Student: The target is 1,4-dihydroxy-2-naphthoyl-CoA hydrolase from Phycisphaerae: MPNTELHRISGSLRLGRTDAAGVLYFASAFELAHEAIESYFDSCGCGLKTLLKSGPYLPIVHAEADFKSPLRTGEIFFTAIETLECSARSIAISLRLVTPNDQTIATVKIVHACIDPATGKAIDIPLSLRSRISKAK

The starting nanobody, numbered sequentially, is: QVQLQESGGGLVQAGGSLRLSCAASGSVSSSSSWTWYRQAPGKQREWVATMFAKGKTTYASSVEGRFTLSRDNAKNTVYLQMNSLKPEDTAVYYCNLAGTNDEYWGQGTQVTVSS

Modelled complex:
């Protein structure tokens, strides 16, 4: 686990995602985390367009972050998906925003519920979706 | 200003090995990380492996145990040793060098793994 990750994307911190001090705005951490999640799901063949067309709804029911160090306008960073854990009806994803020098900017946890779009009720994660996103060794 | 040049790609049979190189021209910051990405036709670019500035490495789970990063600081070059290659490893491999405020990309090198 320490030397493996599920997915990683890179970015440069744009002005619109900073606060008045020019540092990563706290809420922007969740937007950056979600971009990495969407990118990962795309790489697994179950991207947002596919899920909206024929898959379950995956609303976010919990989001949390811890902020460890600042990231400033224009700086390069990575958003790494470290773990993805499936329960029967939820997907918990742990992420780390990190610098090229391996300094942790923030840790983020996002939990999705699994909802049948036809009934609006919680359902088990479909086996096909579970197998695609649970690529951990 | 840094320019990156990938090399070492080619055609190889499944189970074979290749070593990719990425050489930087110019001054490379001591706080920079090296990353390999790959892109297969019709797919999004996929992260493969990163070597952080201080030498720590991390790998995508799909390549862990098969691919190994190393570097030669004297030559400003990073290497990706790819063993036990599979047809699904077929892609254009891109080298990326990222510092605090700057990022550079190579042109890519083709790797084709035949059955």
């Amino acid at each position: 686990m320490p030397n493996t990750e599920l997915h990683r994307i890179s970015g440069s911190l744009r002005l619109g995602r900073t606060d008045a001090a020019g540092v990563l705005y706290f809420a922007s951490a969740f937007e950056l985390a979600h971009e990495a999640i969407e990118s990962y799901f795309d790489s697994c063949g179950c991207g947002l367009k596919t899920l909206l067309k024929s898959g379950p709804y995956l609303p976010i029911v919990h989001a949390e972050a811890d902020f460890k160090s600042p990231l400033r306008t224009g700086e390069i960073f990575f958003t790494a998906i470290e773990t993805l854990e499936c329960s029967a009806r939820s997907i918990a994803i742990s992420l780390r925003l990190v610098t090229p020098n391996d300094q942790t900017i923030a840790t983020v946890k996002i939990v999705h519920a699994c909802i049948d779009p036809a009934t609006g009720k919680a359902i088990d994660i479909p086996l096909s979706l579970r197998s695609r996103i649970s690529k951990a060794k | 200003q840094v320019q990156l040049q990938e090399s070492g790609g080619g055609l190889v049979q499944a189970g074979g090995s290749l070593r990719l190189s990425c050489a930087a021209s110019g001054s490379v910051s001591s706080s920079s990380s090296w990353t390999w990405y790959r892109q297969a036709p019709g797919k999004q670019r996929e992260w493969v492996a990163t070597m952080f500035a201080k030498g720590k490495t991390t790998y995508a789970s799909s390549v862990e145990g098969r691919f190994t990063l190393s570097r030669d600081n004297a030559k400003n070059t990073v290497y990706l040793q790819m063993n036990s290659l599979k047809p699904e490893d077929t892609a254009v491999y891109y080298c990326n060098l990222a510092g605090t405020n700057d990022e550079y990309w190579g042109q890519g090198t083709q790797v084709t793994v035949s059955s």

Tutor: Every structure and binding outcome here is computed, not measured.

Student: Assume T58L, Y59K and A98F are introduced. Is binding predicted to drop?

Tutor: Yes, sharply. The binder's Thr58 rests against target Glu5, its Tyr59 makes backbone hydrogen bonds with target Asn3 and Glu5, and its Ala98 grazes target Ile76, Phe78 and Pro100. The variant has no reliable pose, and no single change can be blamed.

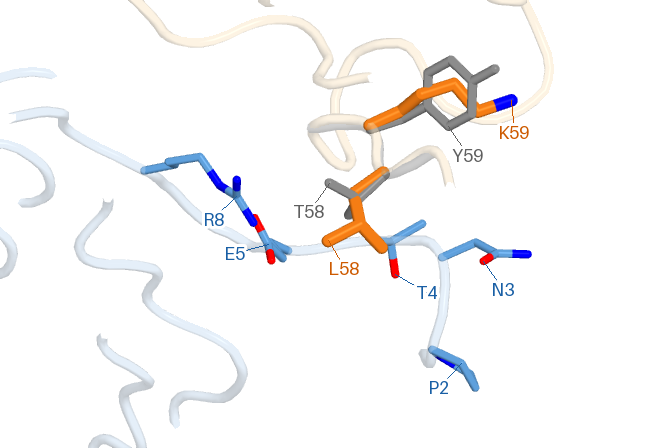
T58L and Y59K overlaid on the earlier pose near Asn3 and Glu5, with old side chains gray, new ones orange and target residues blue. Dashes in these pictures mark polar contacts in a single prediction; only those that persist from model to model count as bonds in the text.

Student: Would N101R, in CDR3, be preferred over the best design so far?

Tutor: Yes, it is predicted to bind better, and we keep it. Asparagine only brushes target Gly74, Glu75 and Ile76. Arginine, longer and positive, packs against Gly74 and Glu75, forms a salt bridge with Glu75 and hydrogen-bonds to the target's Thr73 backbone.

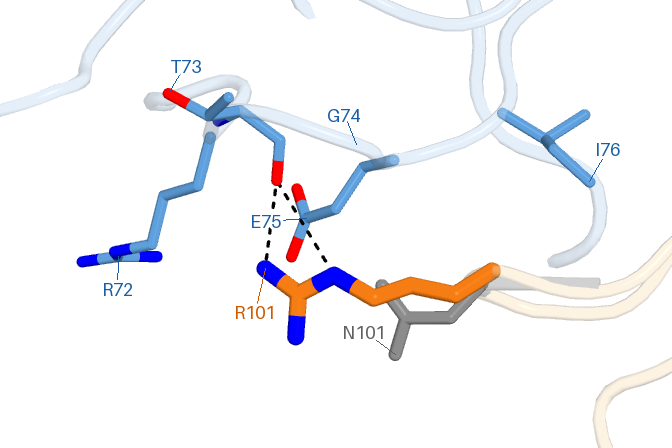
N101R beside target Thr73, Gly74 and Glu75.

Student: Do S33F, A53I and K56R together cost us anything?

Tutor: Yes, a large loss of predicted binding. The binder's Ser33 and Ala53 sit against the target's Pro100–Asn101 loop, while its Lys56 pairs with target Asp102. No dependable pose remains. Bulk beside that loop may be responsible, but this step cannot separate the changes.

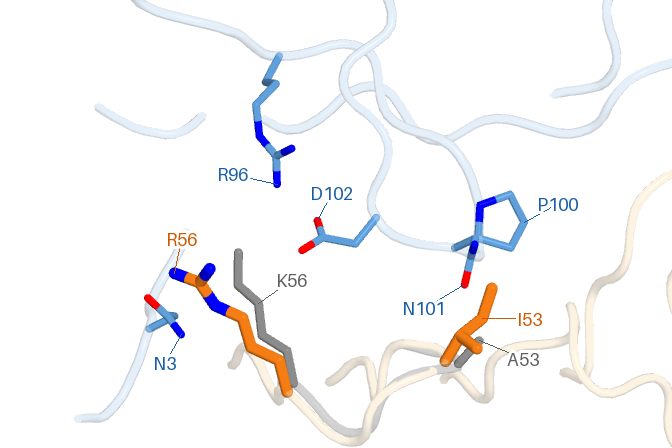
K56R and A53I overlaid on the earlier pose near target Pro100, Asn101 and Asp102.

Student: Consider F52Y, in CDR2. Does it raise, lower or preserve predicted binding?

Tutor: It lowers it greatly. The binder's Phe52 lies against target Val98, Pro100 and Asp102, whereas tyrosine yields no convincing pose. Its added hydroxyl may fit poorly on this partly hydrophobic patch.

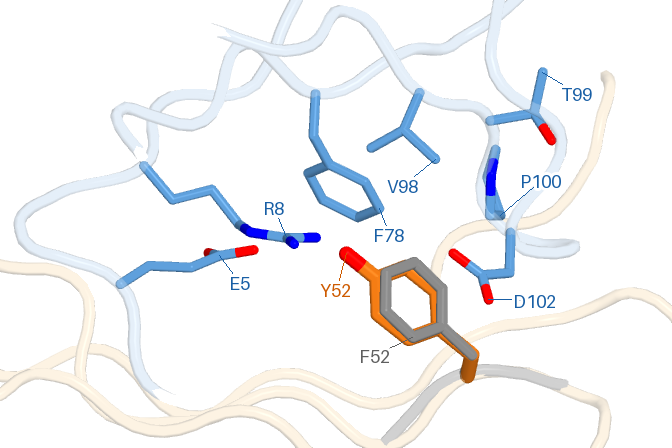
F52Y overlaid on the earlier pose near target Val98, Pro100 and Asp102.

Student: Assume T58V is introduced. Is binding predicted to drop?

Tutor: Yes. In the best design so far, Thr58 hydrogen-bonds to the target's Asn3 backbone. Valine is similarly shaped and packs against target Asn3 and Glu5, but lacks the hydroxyl for that bond, which may explain the drop. Binder Ala53 also loses its packing against target Asn101.

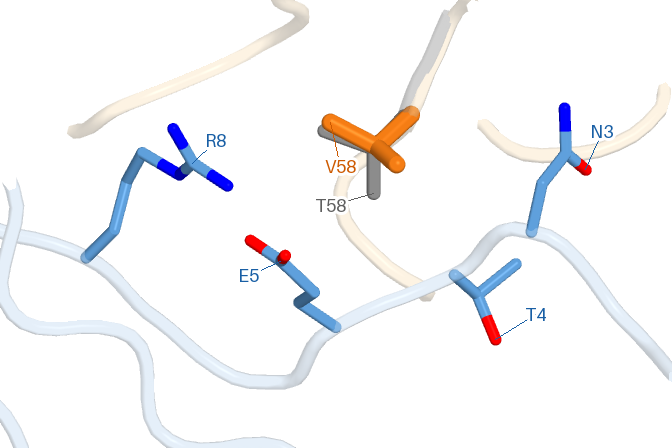
T58V beside target Asn3 and Glu5.

Student: Would T58Q be preferred over the best design so far?

Tutor: No, threonine is predicted to bind better. Glutamine hydrogen-bonds to target Glu5 and Arg8 but gives up the Asn3 backbone bond. Polarity alone seems insufficient; threonine's short reach may matter too.

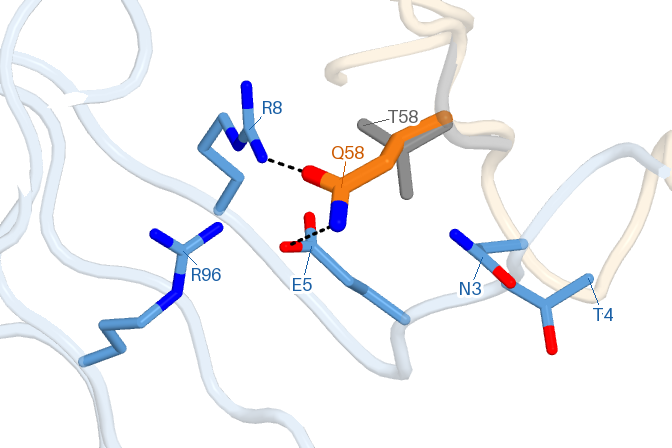
T58Q beside target Asn3, Glu5 and Arg8.

Student: Do S33T, T35L and T58Y cost us anything?

Tutor: Yes, predicted binding falls steeply. The binder's Thr33 adds a hydrogen bond to the target's Pro100 backbone, and both it and Leu35 pack against target Phe78. Its Tyr58 trades the Asn3 backbone bond for one to target Arg96, and its Ala53 loses packing on target Asn101. These mixed contacts don't explain so large a fall.

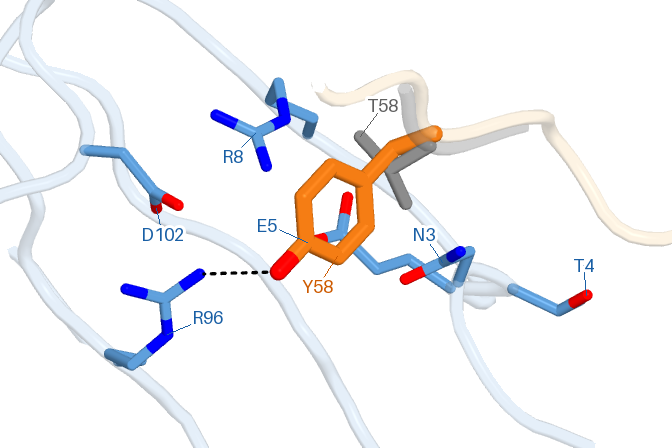
T58Y beside target Asn3, Glu5 and Arg96.

Student: Consider K56R alone. Does it raise, lower or preserve predicted binding?

Tutor: It raises it, so Arg56 is carried forward. Lysine forms a salt bridge with target Asp102 but sits near the like charge of target Arg96. Arginine retains the bridge, adds packing against Asp102 and avoids that close approach, which plausibly helps. The earlier triple change hid this benefit.

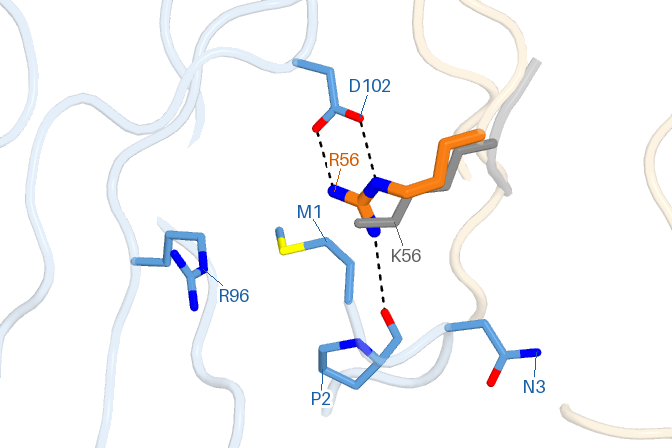
K56R beside target Arg96 and Asp102.

Student: Assume G99N is introduced in CDR3. Is binding predicted to drop?

Tutor: Yes, by a lot. Glycine only skims target Ile76 and Pro100, and asparagine finds no lasting contact. The binder's neighbouring Thr100 loses its packing on target Glu75, and its Arg101 loses the salt bridge. Glycine may permit a loop shape that positions both.

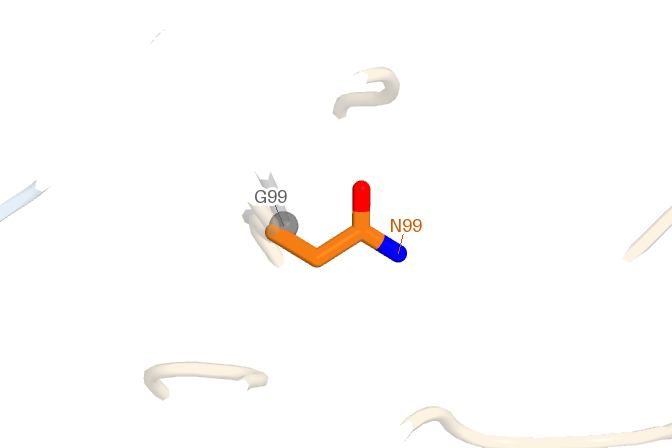
G99N, with the old binder overlaid on the new pose.

Student: Would F52Y be preferred now that both arginines are present?

Tutor: No, the best design so far is predicted to bind far better. Its Phe52 now also contacts target Phe78, and tyrosine again leaves no trustworthy pose.

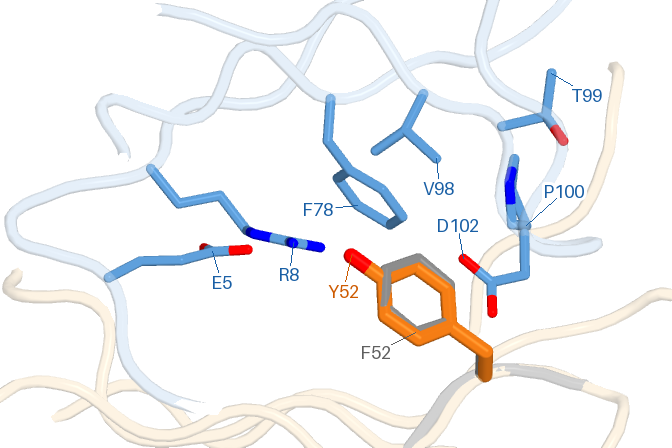
F52Y overlaid on the earlier pose near target Phe78, Val98 and Pro100.

Student: Does G99M cost us anything?

Tutor: Yes, predicted binding weakens. Methionine, like glycine, hardly reaches target Ile76 and Pro100. Contacts appear elsewhere, including binder Ala98 against target Pro100, so the contacts don't explain the loss. Again, the loop may need glycine's flexibility.

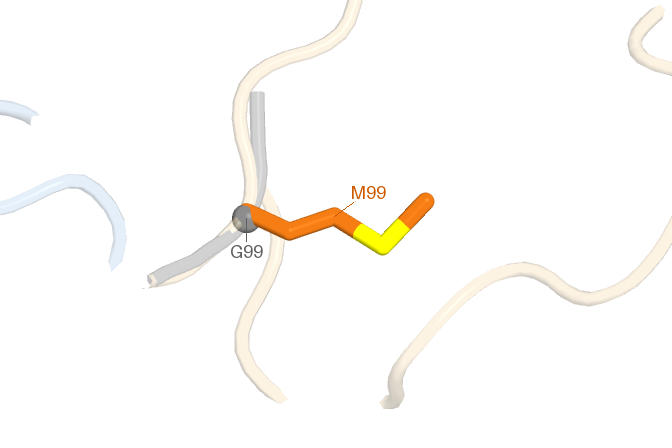
G99M, with no target residue close enough to draw.

Student: Consider F52Y, T57A and A98M. Do they raise, lower or preserve predicted binding?

Tutor: They lower it greatly, leaving no reliable pose. The binder's Thr57 and Ala98 have only glancing contacts to lose, while Phe52 is well packed. Tyrosine is the likely cause, since it does comparable harm alone.

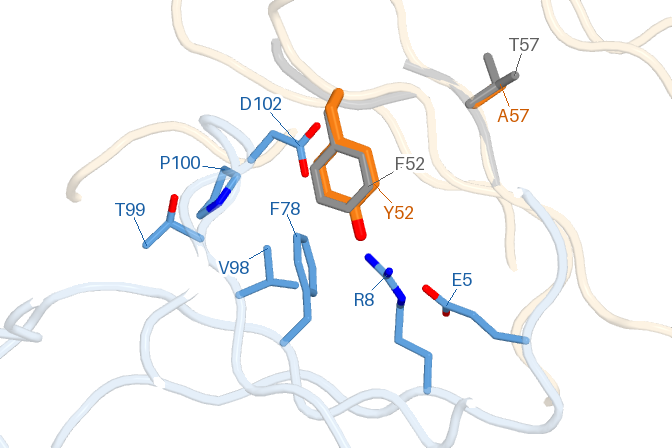
F52Y and T57A overlaid on the earlier pose near target Phe78, Val98 and Pro100.

Student: Assume F52I, A98M and T100K are introduced. Is binding predicted to drop?

Tutor: No, it is predicted to rise, and all three are kept. The binder's Ile52 packs against target Asn101 and Asp102, leaving Phe78, Val98 and Pro100. Its Met98 packs against target Ile76, Phe78 and Pro100, a hydrophobic patch that alanine only grazes. Its Lys100 keeps threonine's backbone bond with target Ile76 and adds a salt bridge to Glu75. Binder Ser31, Ser33 and Ala53 form new hydrogen bonds to the target's Pro100–Asn101 loop, although the bonds from Ala53 to Pro100 and Thr58 to Asn3 disappear. No single change can take the credit.

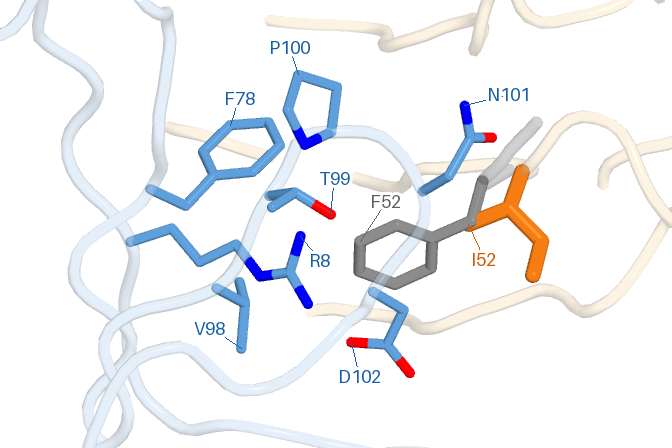
F52I beside target Phe78, Pro100, Asn101 and Asp102.

Student: Would S33L, in CDR1, be preferred over the best design so far?

Tutor: No, serine is predicted to bind far better. It nestles against target Pro100 and hydrogen-bonds to its backbone. Leucine, bulkier and without a hydroxyl, gives no credible pose, suggesting that space is tight.

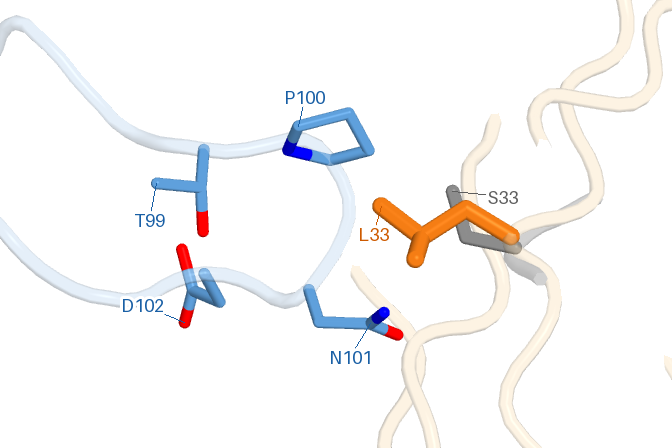
S33L overlaid on the earlier pose near target Pro100 and Asn101.

Student: Does S31H cost us anything?

Tutor: Yes, much predicted binding is lost. The binder's Ser31 backbone hydrogen-bonds to target Asn101, whereas histidine holds no steady contact. Binder Ala53 also loses its bond to Asn101, and Thr58 its packing on target Asn3 and Glu5. The ring may shift the whole binder.

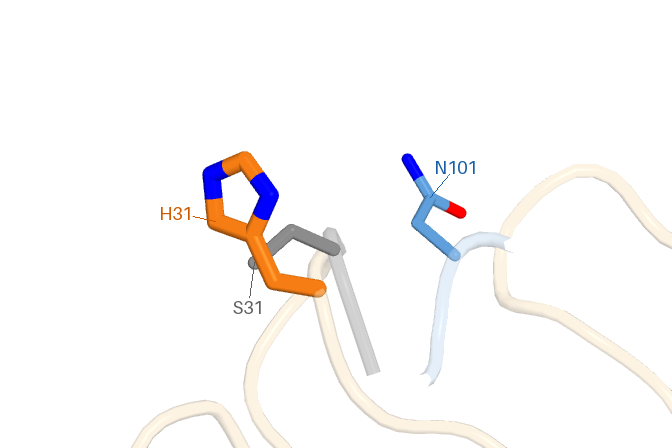
S31H beside target Asn101.

Student: Which design is best overall?

Tutor: The one carrying F52I, K56R, A98M, T100K and N101R, predicted to bind far better than the start: QVQLQESGGGLVQAGGSLRLSCAASGSVSSSSSWTWYRQAPGKQREWVATMIAKGRTTYASSVEGRFTLSRDNAKNTVYLQMNSLKPEDTAVYYCNLMGKRDEYWGQGTQVTVSS

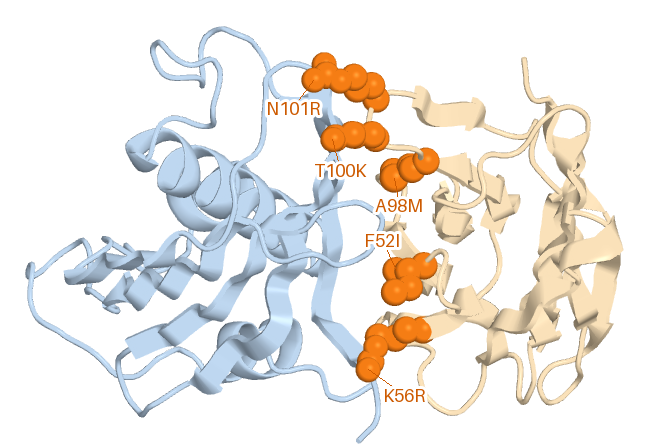
The final complex, target pale blue and binder pale orange, with changed side chains as orange spheres.

Student: What does this target want from a binder?

Tutor: The predictions favor positive side chains near target Glu75: Arg101 and, as part of a combination, Lys100. That combination also puts hydrophobic Met98 on the target's Ile76, Phe78 and Pro100, and Ile52 beside its Asn101 and Asp102.

Along the target's Asn3–Glu5 stretch, they favor backbone hydrogen bonds from binder Thr57, Tyr59 and Ser61, threonine at 58, and Arg56, which finally bonds to Asn3. Against the target's Pro100–Asn101 loop, they favor the binder's small Ser31, Ser33 and Ala53.

They disfavor tyrosine at binder position 52, bulk at 31 or 33, and the replacements tried for Thr58 and Gly99, even those that add contacts.